Side-chain swaps in a minibinder against serine O-acetyltransferase

The target was serine O-acetyltransferase from Ruegeria arenilitoris.

Target sequence: MTDAIENKSQQRPETAFRVFLDDWRRHRPSGIRVMWALSVYRFGRFAAKRQVWLFRKVLGFIYTTIQPTSALLGGLYLERSTKVGEEPHFMHGGNIQINPGSVIGNRVGIMHGVTLGTGPHRENQQRITPVIGDDCFLGCNCSILGGVTIGDRSVVSANSLVISDVPPDSVAIGVPAKVVPKTLFGATK

Starting binder, the first template: MDLELFRRVRRFVEEKIASGEFANPEDVEYDDYMEKLREYLPDYADDPELMSIGNVFWYIYFYAR

Folding the sequences together gives this model.
């Protein structure tokens, strides 16, 4: 199903401006460096979606020129081809590595030092990079490797290595990560 | 997962909420939370699992609100 993430109408100029403003509001406590990297990413997506070929090429050249500053200044490696949903929250900038093949859902929180990367191929598995569901939290310095899916509302604990699927409403913790129900950690009282 | 450590971190969180120190989730900053957790459990201060378990409790009780 291709309609949820990247249809042409969702990338119109007014929609892109709203997403930029939402990102800005969400990241003000996290610092300007992460905002720069996320802004470059959003600009890159906007540029790639232009219908006028000259406009697309000029903006694409600008993006290619400024894109390296995202890692240098923001500590966030996030190429424009990567699919990232609405309202991401990057807490603390620094050393966040996201493979372009990854998919990140809506309202995902990501701490510093997180790696989304490739891993060993599994038999009959065509995807080699992670898919992160909606409303997930990725704790600092965790690694999520391979064609694994992190179900909605799940938590990957700090310092964990995830190389297998995580169901929704779960916590993945450890090296290699083991999965427990999120309810084991309780609800807010 | 170290179940004893898990139970002790849970107790720490519950005690700090009950005492009023962590009553407002928005005021519970992660670095301060972890510093206080290490002080509460000095026998685990060098255990990387303390950070892992502490991180999840912080997220669930104080950030996801």
């Amino acid at each position: 199903m291709t309609d949820a993430i990247e249809n042409k109408s969702q990338q119109r100029p007014e929609t892109a401006f709203r997403v930029f403003l939402d990102d800005w509001r969400r990241h003000r406590p996290s610092g300007i460096r992460v905002m720069w990297a996320l802004s470059v990413y959003r600009f890159g997506r906007f540029a790639a979606k232009r219908q006028v070929w000259l406009f697309r090429k000029v903006l694409g050249f600008i993006y290619t020129t400024i894109q390296p500053t995202s890692a240098l200044l923001g500590g966030l490696y996030l190429e424009r081809s990567t699919k990232v949903g609405e309202e991401p929250h990057f807490m603390h900038g620094g050393n966040i590595q996201i493979n372009p093949g990854s998919v990140i859902g809506n309202r995902v929180g990501i701490m510093h030092g997180v790696t989304l990367g490739t891993g060993p191929h599994r038999e009959n598995q065509q995807r080699i990079t992670p898919v992160i569901g909606d409303d997930c939290f990725l704790g600092c310095n965790c690694s999520i490797l391979g064609g694994v899916t992190i179900g909605d509302r799940s938590v990957v604990s700090a310092n964990s290595l995830v190389i297998s699927d995580v169901p929704p409403d779960s916590v993945a913790i450890g090296v290699p990560a083991k999965v427990v129900p999120k309810t084991l950690f309780g609800a807010t009282k | 997962m170290d179940l004893e450590l898990f139970r002790r971190v849970r107790r720490f969180v519950e005690e700090k909420i009950a005492s009023g120190e962590f009553a407002n989730p928005e005021d519970v900053e992660y670095d301060d939370y972890m510093e206080k957790l290490r002080e509460y459990l000095p026998d685990y201060a060098d255990d990387p699992e303390l950070m892992s378990i502490g991180n999840v409790f912080w997220y669930i009780y104080f950030y996801a609100r």

All structures and binding effects were predicted by computation, not measured.

The first step put leucine in place of Phe57, which lay in the binder's third helix against target Phe185. The swap was predicted to reduce affinity and was dropped. Leucine still reached Phe185, but binder Phe6 lost target Leu184. An aromatic ring probably suited the target's ring better than a smaller aliphatic group did.

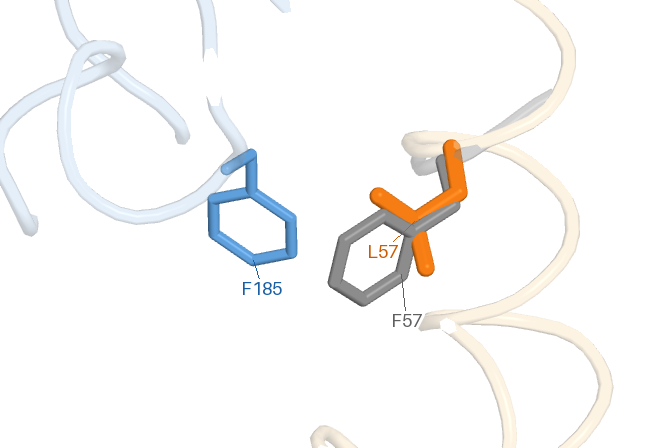
Leucine in place of Phe57 beside target Phe185, with the old side chain gray, the new one orange and target residues blue. Each close-up shows one of several predicted models, with close polar atoms joined by dashes; a bond that most other predictions lack is treated as absent in the text.

Next came threonine in place of Ser52, a third-helix residue that hydrogen-bonded to target Ser157 and the backbone of Ala158, and touched Ile173. In the model this appeared to impair binding, so serine stayed. Threonine made the same contacts, which left the loss unexplained.

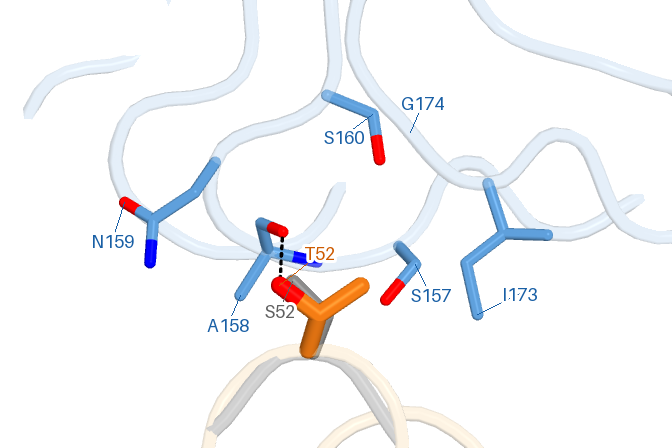
Threonine in place of Ser52, with target Ser157, Ala158 and Ile173.

The third step combined aspartate in place of Glu29, a loop residue with no lasting hold on the target, and histidine in place of Phe57, the partner of target Phe185. The computed variant was probably a much weaker binder than the template and was discarded. It could not be placed reliably on the target. A polar ring beside Phe185 was a plausible cause, although the swaps were not separated.

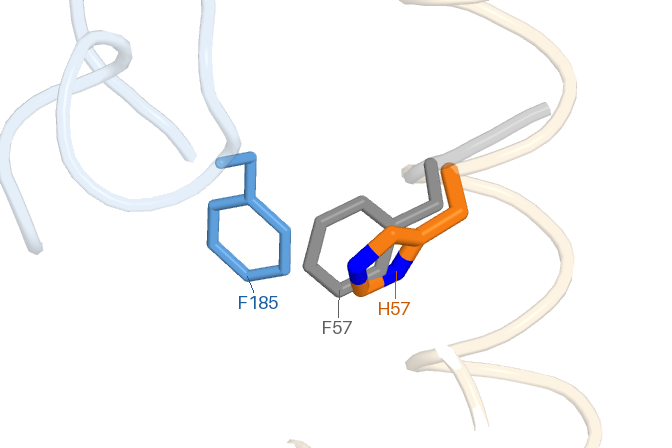
Histidine in place of Phe57, with target Phe185.

The fourth step put methionine in place of Trp58, which rested on target Met91 from the third helix. The binder was predicted to grip far worse, and tryptophan was retained. No dependable complex emerged, suggesting that a slim, flexible chain could not replace the broad indole surface.

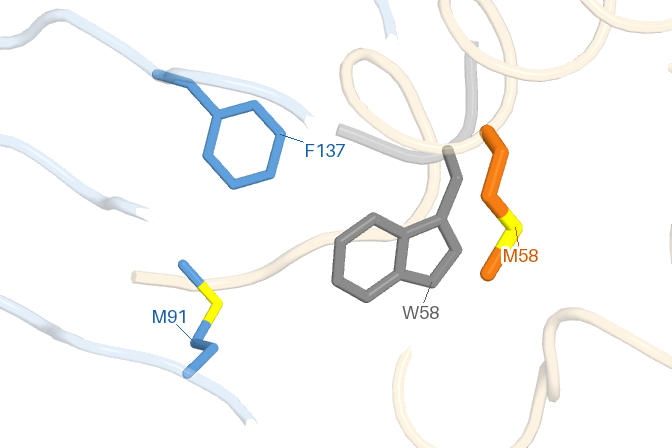
Methionine in place of Trp58, with target Met91 and Phe137.

The fifth step paired lysine in place of the noncontacting Glu29 with phenylalanine in place of Tyr61, whose side chain hydrogen-bonded from the third helix to the backbone of target Phe185. Predicted binding was essentially unchanged, and the template stood. Lys29 found no stable partner, while Phe61, lacking the hydroxyl, only grazed Phe185. That hydrogen bond seemed dispensable.

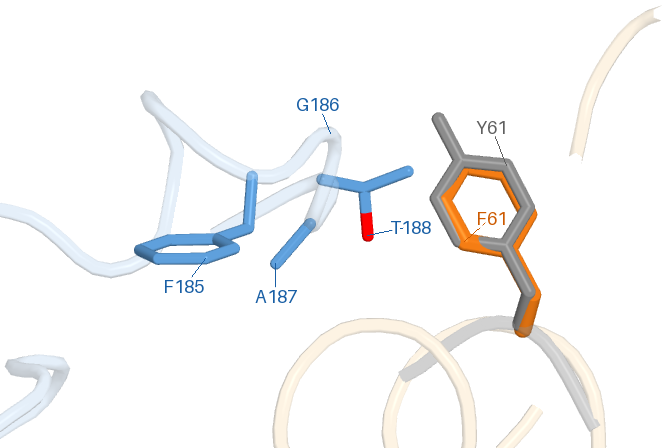
Phenylalanine in place of Tyr61, with target Phe185, Gly186 and Ala187.

The sixth step tried asparagine in place of Ser52, beside target Ser157, Ala158 and Ile173. In the model this left the binder worse at binding, and it was set aside. Asn52 kept the backbone bond to Ser157 and bonded to target Asn159, but lost Ala158 and Ile173. With threonine also disfavored, the site seemed to have little room for anything larger than serine.

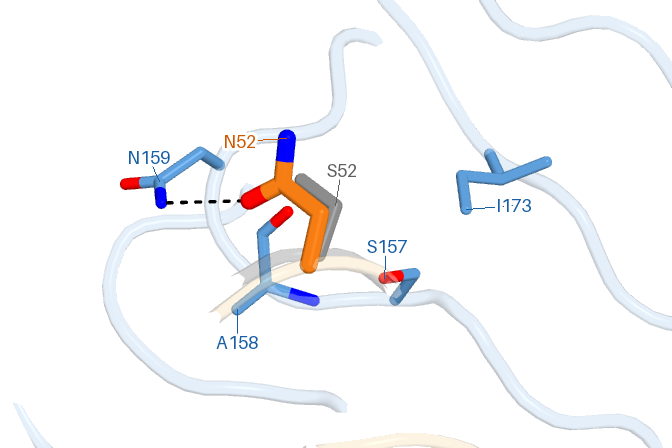
Asparagine in place of Ser52, with target Ser157, Ala158, Asn159 and Ile173.

The seventh step joined aspartate in place of the noncontacting Glu29 with threonine in place of Val56, a third-helix residue nestled among target Val155, Ser157, Val171 and Phe185. The pair was predicted to be affinity-neutral and was not adopted. Thr56, similar in shape to valine, kept Val171 and Phe185 and hydrogen-bonded to Ser157, perhaps offsetting its loss of Val155 and binder Ser52's lost bond to Ser157. The tolerance of Asp29 here pointed to histidine as the trouble in the third step.

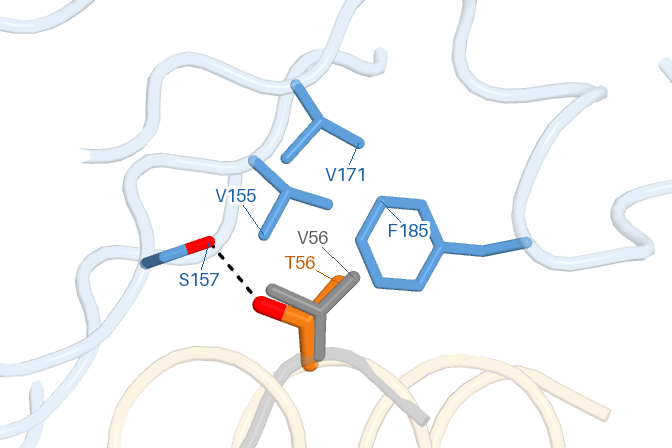
Threonine in place of Val56, with target Val155, Ser157, Val171 and Phe185.

The eighth step put histidine in place of Asn55, which touched target Ala158 and bonded to its backbone, and lysine in place of the neighboring Val56 in its largely nonpolar pocket. Together they appeared to impair modelled binding severely and were rejected. The binder's position became uncertain. Burying a long, charged chain would be costly, but histidine may have contributed too.

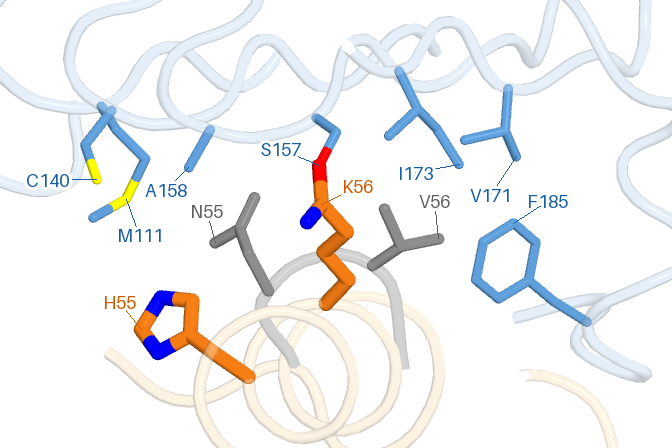
Lysine in place of Val56 and histidine in place of Asn55, with target Ser157, Ala158, Val171 and Phe185.

The ninth step combined phenylalanine in place of Tyr30, which met target Met111 from the second helix, with glutamine in place of Arg65, a terminal residue with no persistent target contact. By prediction this was probably a stronger binder, and it became the template. Phe30 touched both Met111 and Cys140 of the target. Binder Pro48 gained a backbone hydrogen bond to target Asn159, while Ser52 lost its bond to Ser157. Removing the hydroxyl may have suited the nonpolar, sulfur-bearing patch, although Gln65, still without a partner, could not be denied a share of the gain.

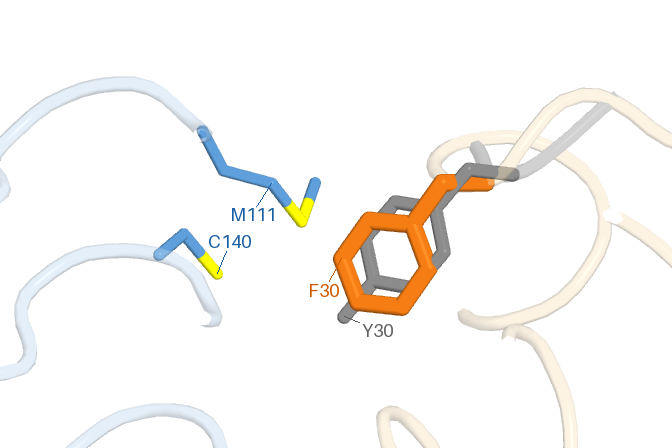
Phenylalanine in place of Tyr30, with target Met111 and Cys140.

The tenth step put valine in place of Phe30, the partner of target Met111 and Cys140, and phenylalanine in place of Asn55, bonded to target Ala158. The binder was computed to grip far worse, so neither was kept. Val30 merely brushed target His92. Phe55 spread over target Met111, Phe137, Gly139, Ser157 and Ala158, but could not hydrogen-bond through its side chain. The broader contact apparently did not repay what the two positions had lost.

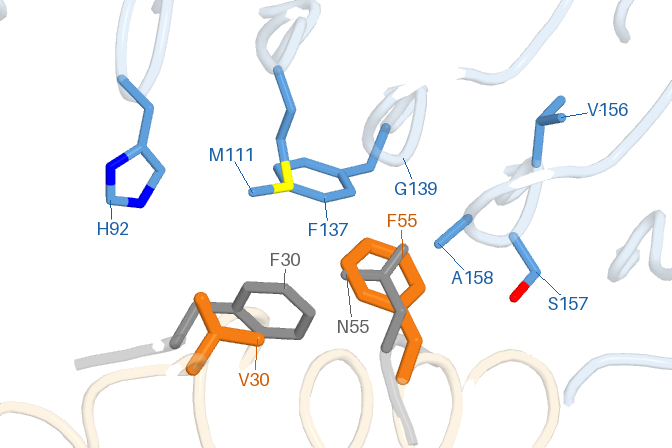
Phenylalanine in place of Asn55 and valine in place of Phe30, with target His92, Met111, Phe137 and Ala158.

The eleventh step restored tyrosine in place of Phe30, beside target Met111 and Cys140, and put isoleucine in place of Val56, in the pocket by target Val155 and Val171. Relative to the template, predicted binding was greatly impaired, and the pair was dropped. No trustworthy arrangement was found. Because tyrosine had been accommodated originally, crowding by isoleucine was a reasonable suspicion, though it was not tested alone here.

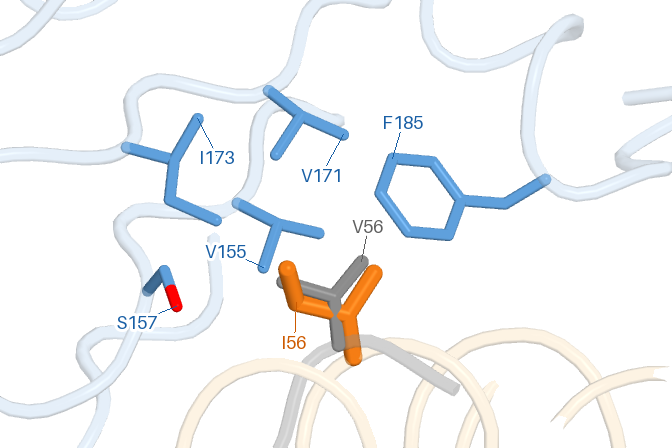
Isoleucine in place of Val56, with target Val155, Val171, Ile173 and Phe185.

The twelfth step paired methionine in place of Phe6, which lay against target Leu184 and Phe185 from the first helix, with leucine in place of Ser52, next to target Ala158 and Ile173. The model left this binder far worse at binding, and the template remained. The complex was poorly defined. Leucine, bulky and unable to replace serine's side-chain hydrogen bond, fitted the earlier pattern at position 52, but methionine's share was unknown.

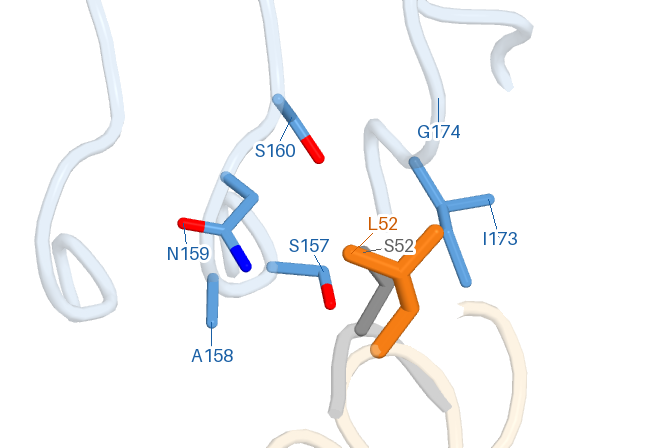
Leucine in place of Ser52, with target Ser157, Ala158 and Ile173.

The thirteenth step tested phenylalanine alone in place of Asn55, the partner of target Ala158. It was predicted to reduce affinity and was not kept. The ring covered the same patch as before, while binder Phe30 lost target Met111 and Cys140, and Pro48 lost target Asn159. Phe55 probably displaced Phe30 as well as sacrificing the bond to Ala158. The loss was milder than in the tenth step, implying that valine at position 30 had added to the damage.

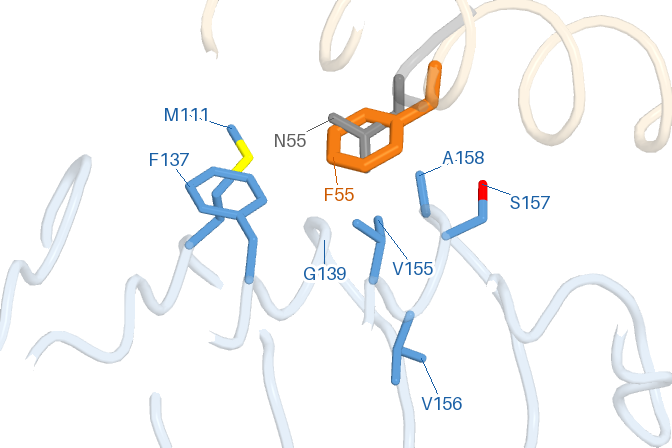
Phenylalanine in place of Asn55, with target Met111, Phe137, Gly139 and Ala158.

The fourteenth step put arginine in place of Phe6, against target Leu184 and Phe185. This appeared to have no real effect on computed binding, so phenylalanine stayed. Arg6 touched both residues, presumably through the hydrocarbon part of its chain, so a ring seemed unnecessary there.

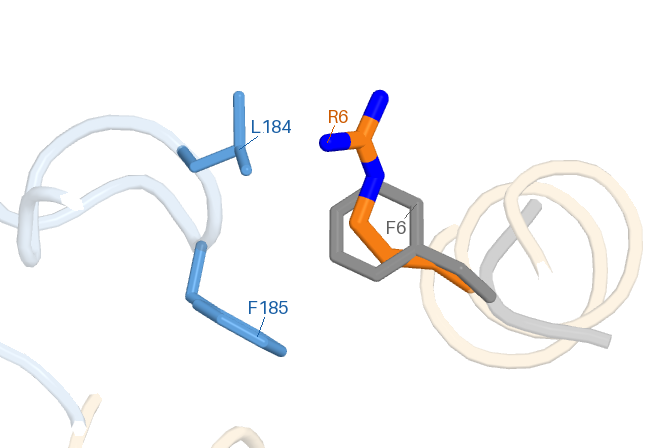
Arginine in place of Phe6, with target Leu184 and Phe185.

The fifteenth step combined leucine in place of that same Phe6 with histidine in place of Tyr63, which hydrogen-bonded to target His89 and touched His89, Met91 and Phe137 from the third helix. In the predictions this was probably no different a binder from the template, which was retained. Leu6 preserved the contacts with target Leu184 and Phe185, whereas His63 only skimmed Met91. New contacts, including binder Asn55 with Phe137 and Trp58 with Met91, may have compensated.

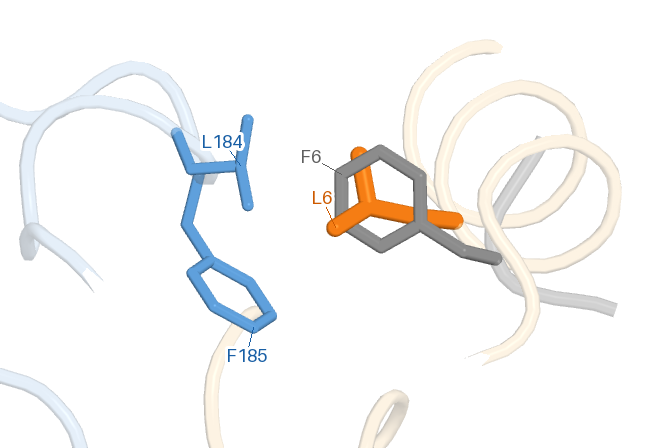
Leucine in place of Phe6, with target Leu184 and Phe185.

The sixteenth step put glutamate in place of Met51, a third-helix residue leaning on target Ala158. The binder was predicted to grip better and became the template. Glu51 exchanged that contact for a hydrogen bond to target Asn159. A carboxylate readily accepts such a bond from an asparagine amide, the likely source of the gain.

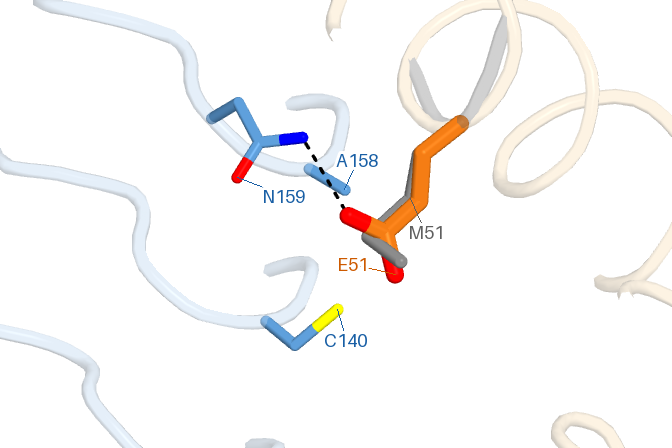
Glutamate in place of Met51, with target Cys140, Ala158 and Asn159.

The seventeenth step tried isoleucine alone in place of Val56, among target Val155, Ser157, Val171 and Phe185. Predicted binding was impaired relative to the template, and valine stayed. Ile56 reached target Ile173 but lost Val155, suggesting that the extra carbon spoiled its seating in a snug pocket.

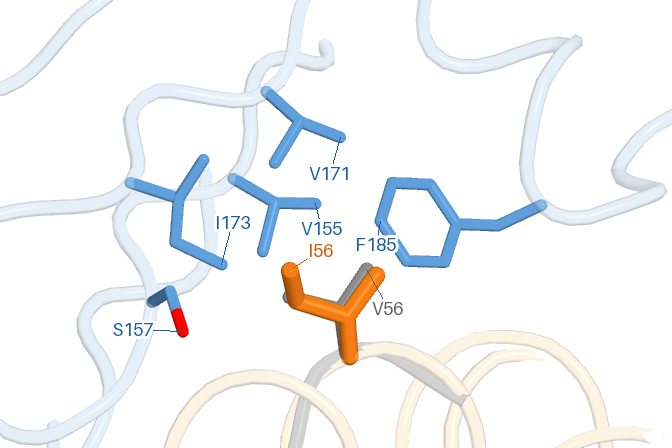
Isoleucine in place of Val56, with target Val155, Val171, Ile173 and Phe185.

The best design carried Phe30, Glu51 and Gln65. It was predicted to bind far better than the starting design, with a confidently modelled interface.

Final binder: MDLELFRRVRRFVEEKIASGEFANPEDVEFDDYMEKLREYLPDYADDPELESIGNVFWYIYFYAQ

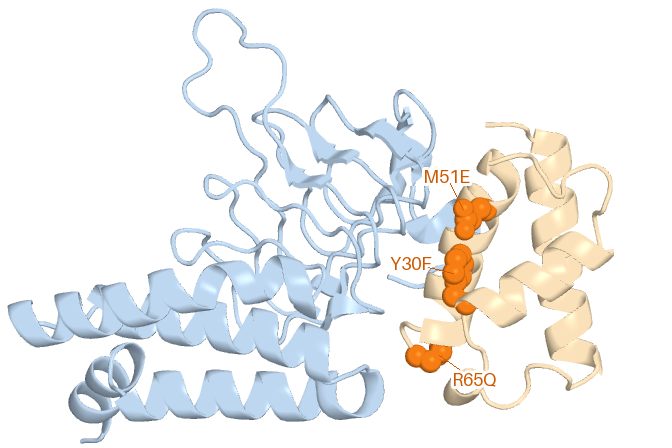
The final complex, with the target pale blue, the binder pale orange and side chains differing from the start as orange spheres.

Overall, the predictions favored an interface carried by the binder's third helix. Its polar end was best served by glutamate at 51 for target Asn159, and by serine at 52 and asparagine at 55 for the backbone of target Ala158. Position 56 needed a small branched side chain, valine or possibly threonine. Large aromatics were favored at 57, against target Phe185, and at 58, against target Met91 and Phe137. Binder Tyr59 and Ile60 also lined the interface but were never varied. From the second helix, phenylalanine at 30 appeared to suit target Met111 and Cys140, though its gain came together with Gln65.

Binder positions 6, 29, 61 and 63 seemed more forgiving. The predictions argued against enlarging Ser52 or Val56, burying a charge at 56, placing a bulky ring at 55, or shrinking the side chains at 30, 57 and 58.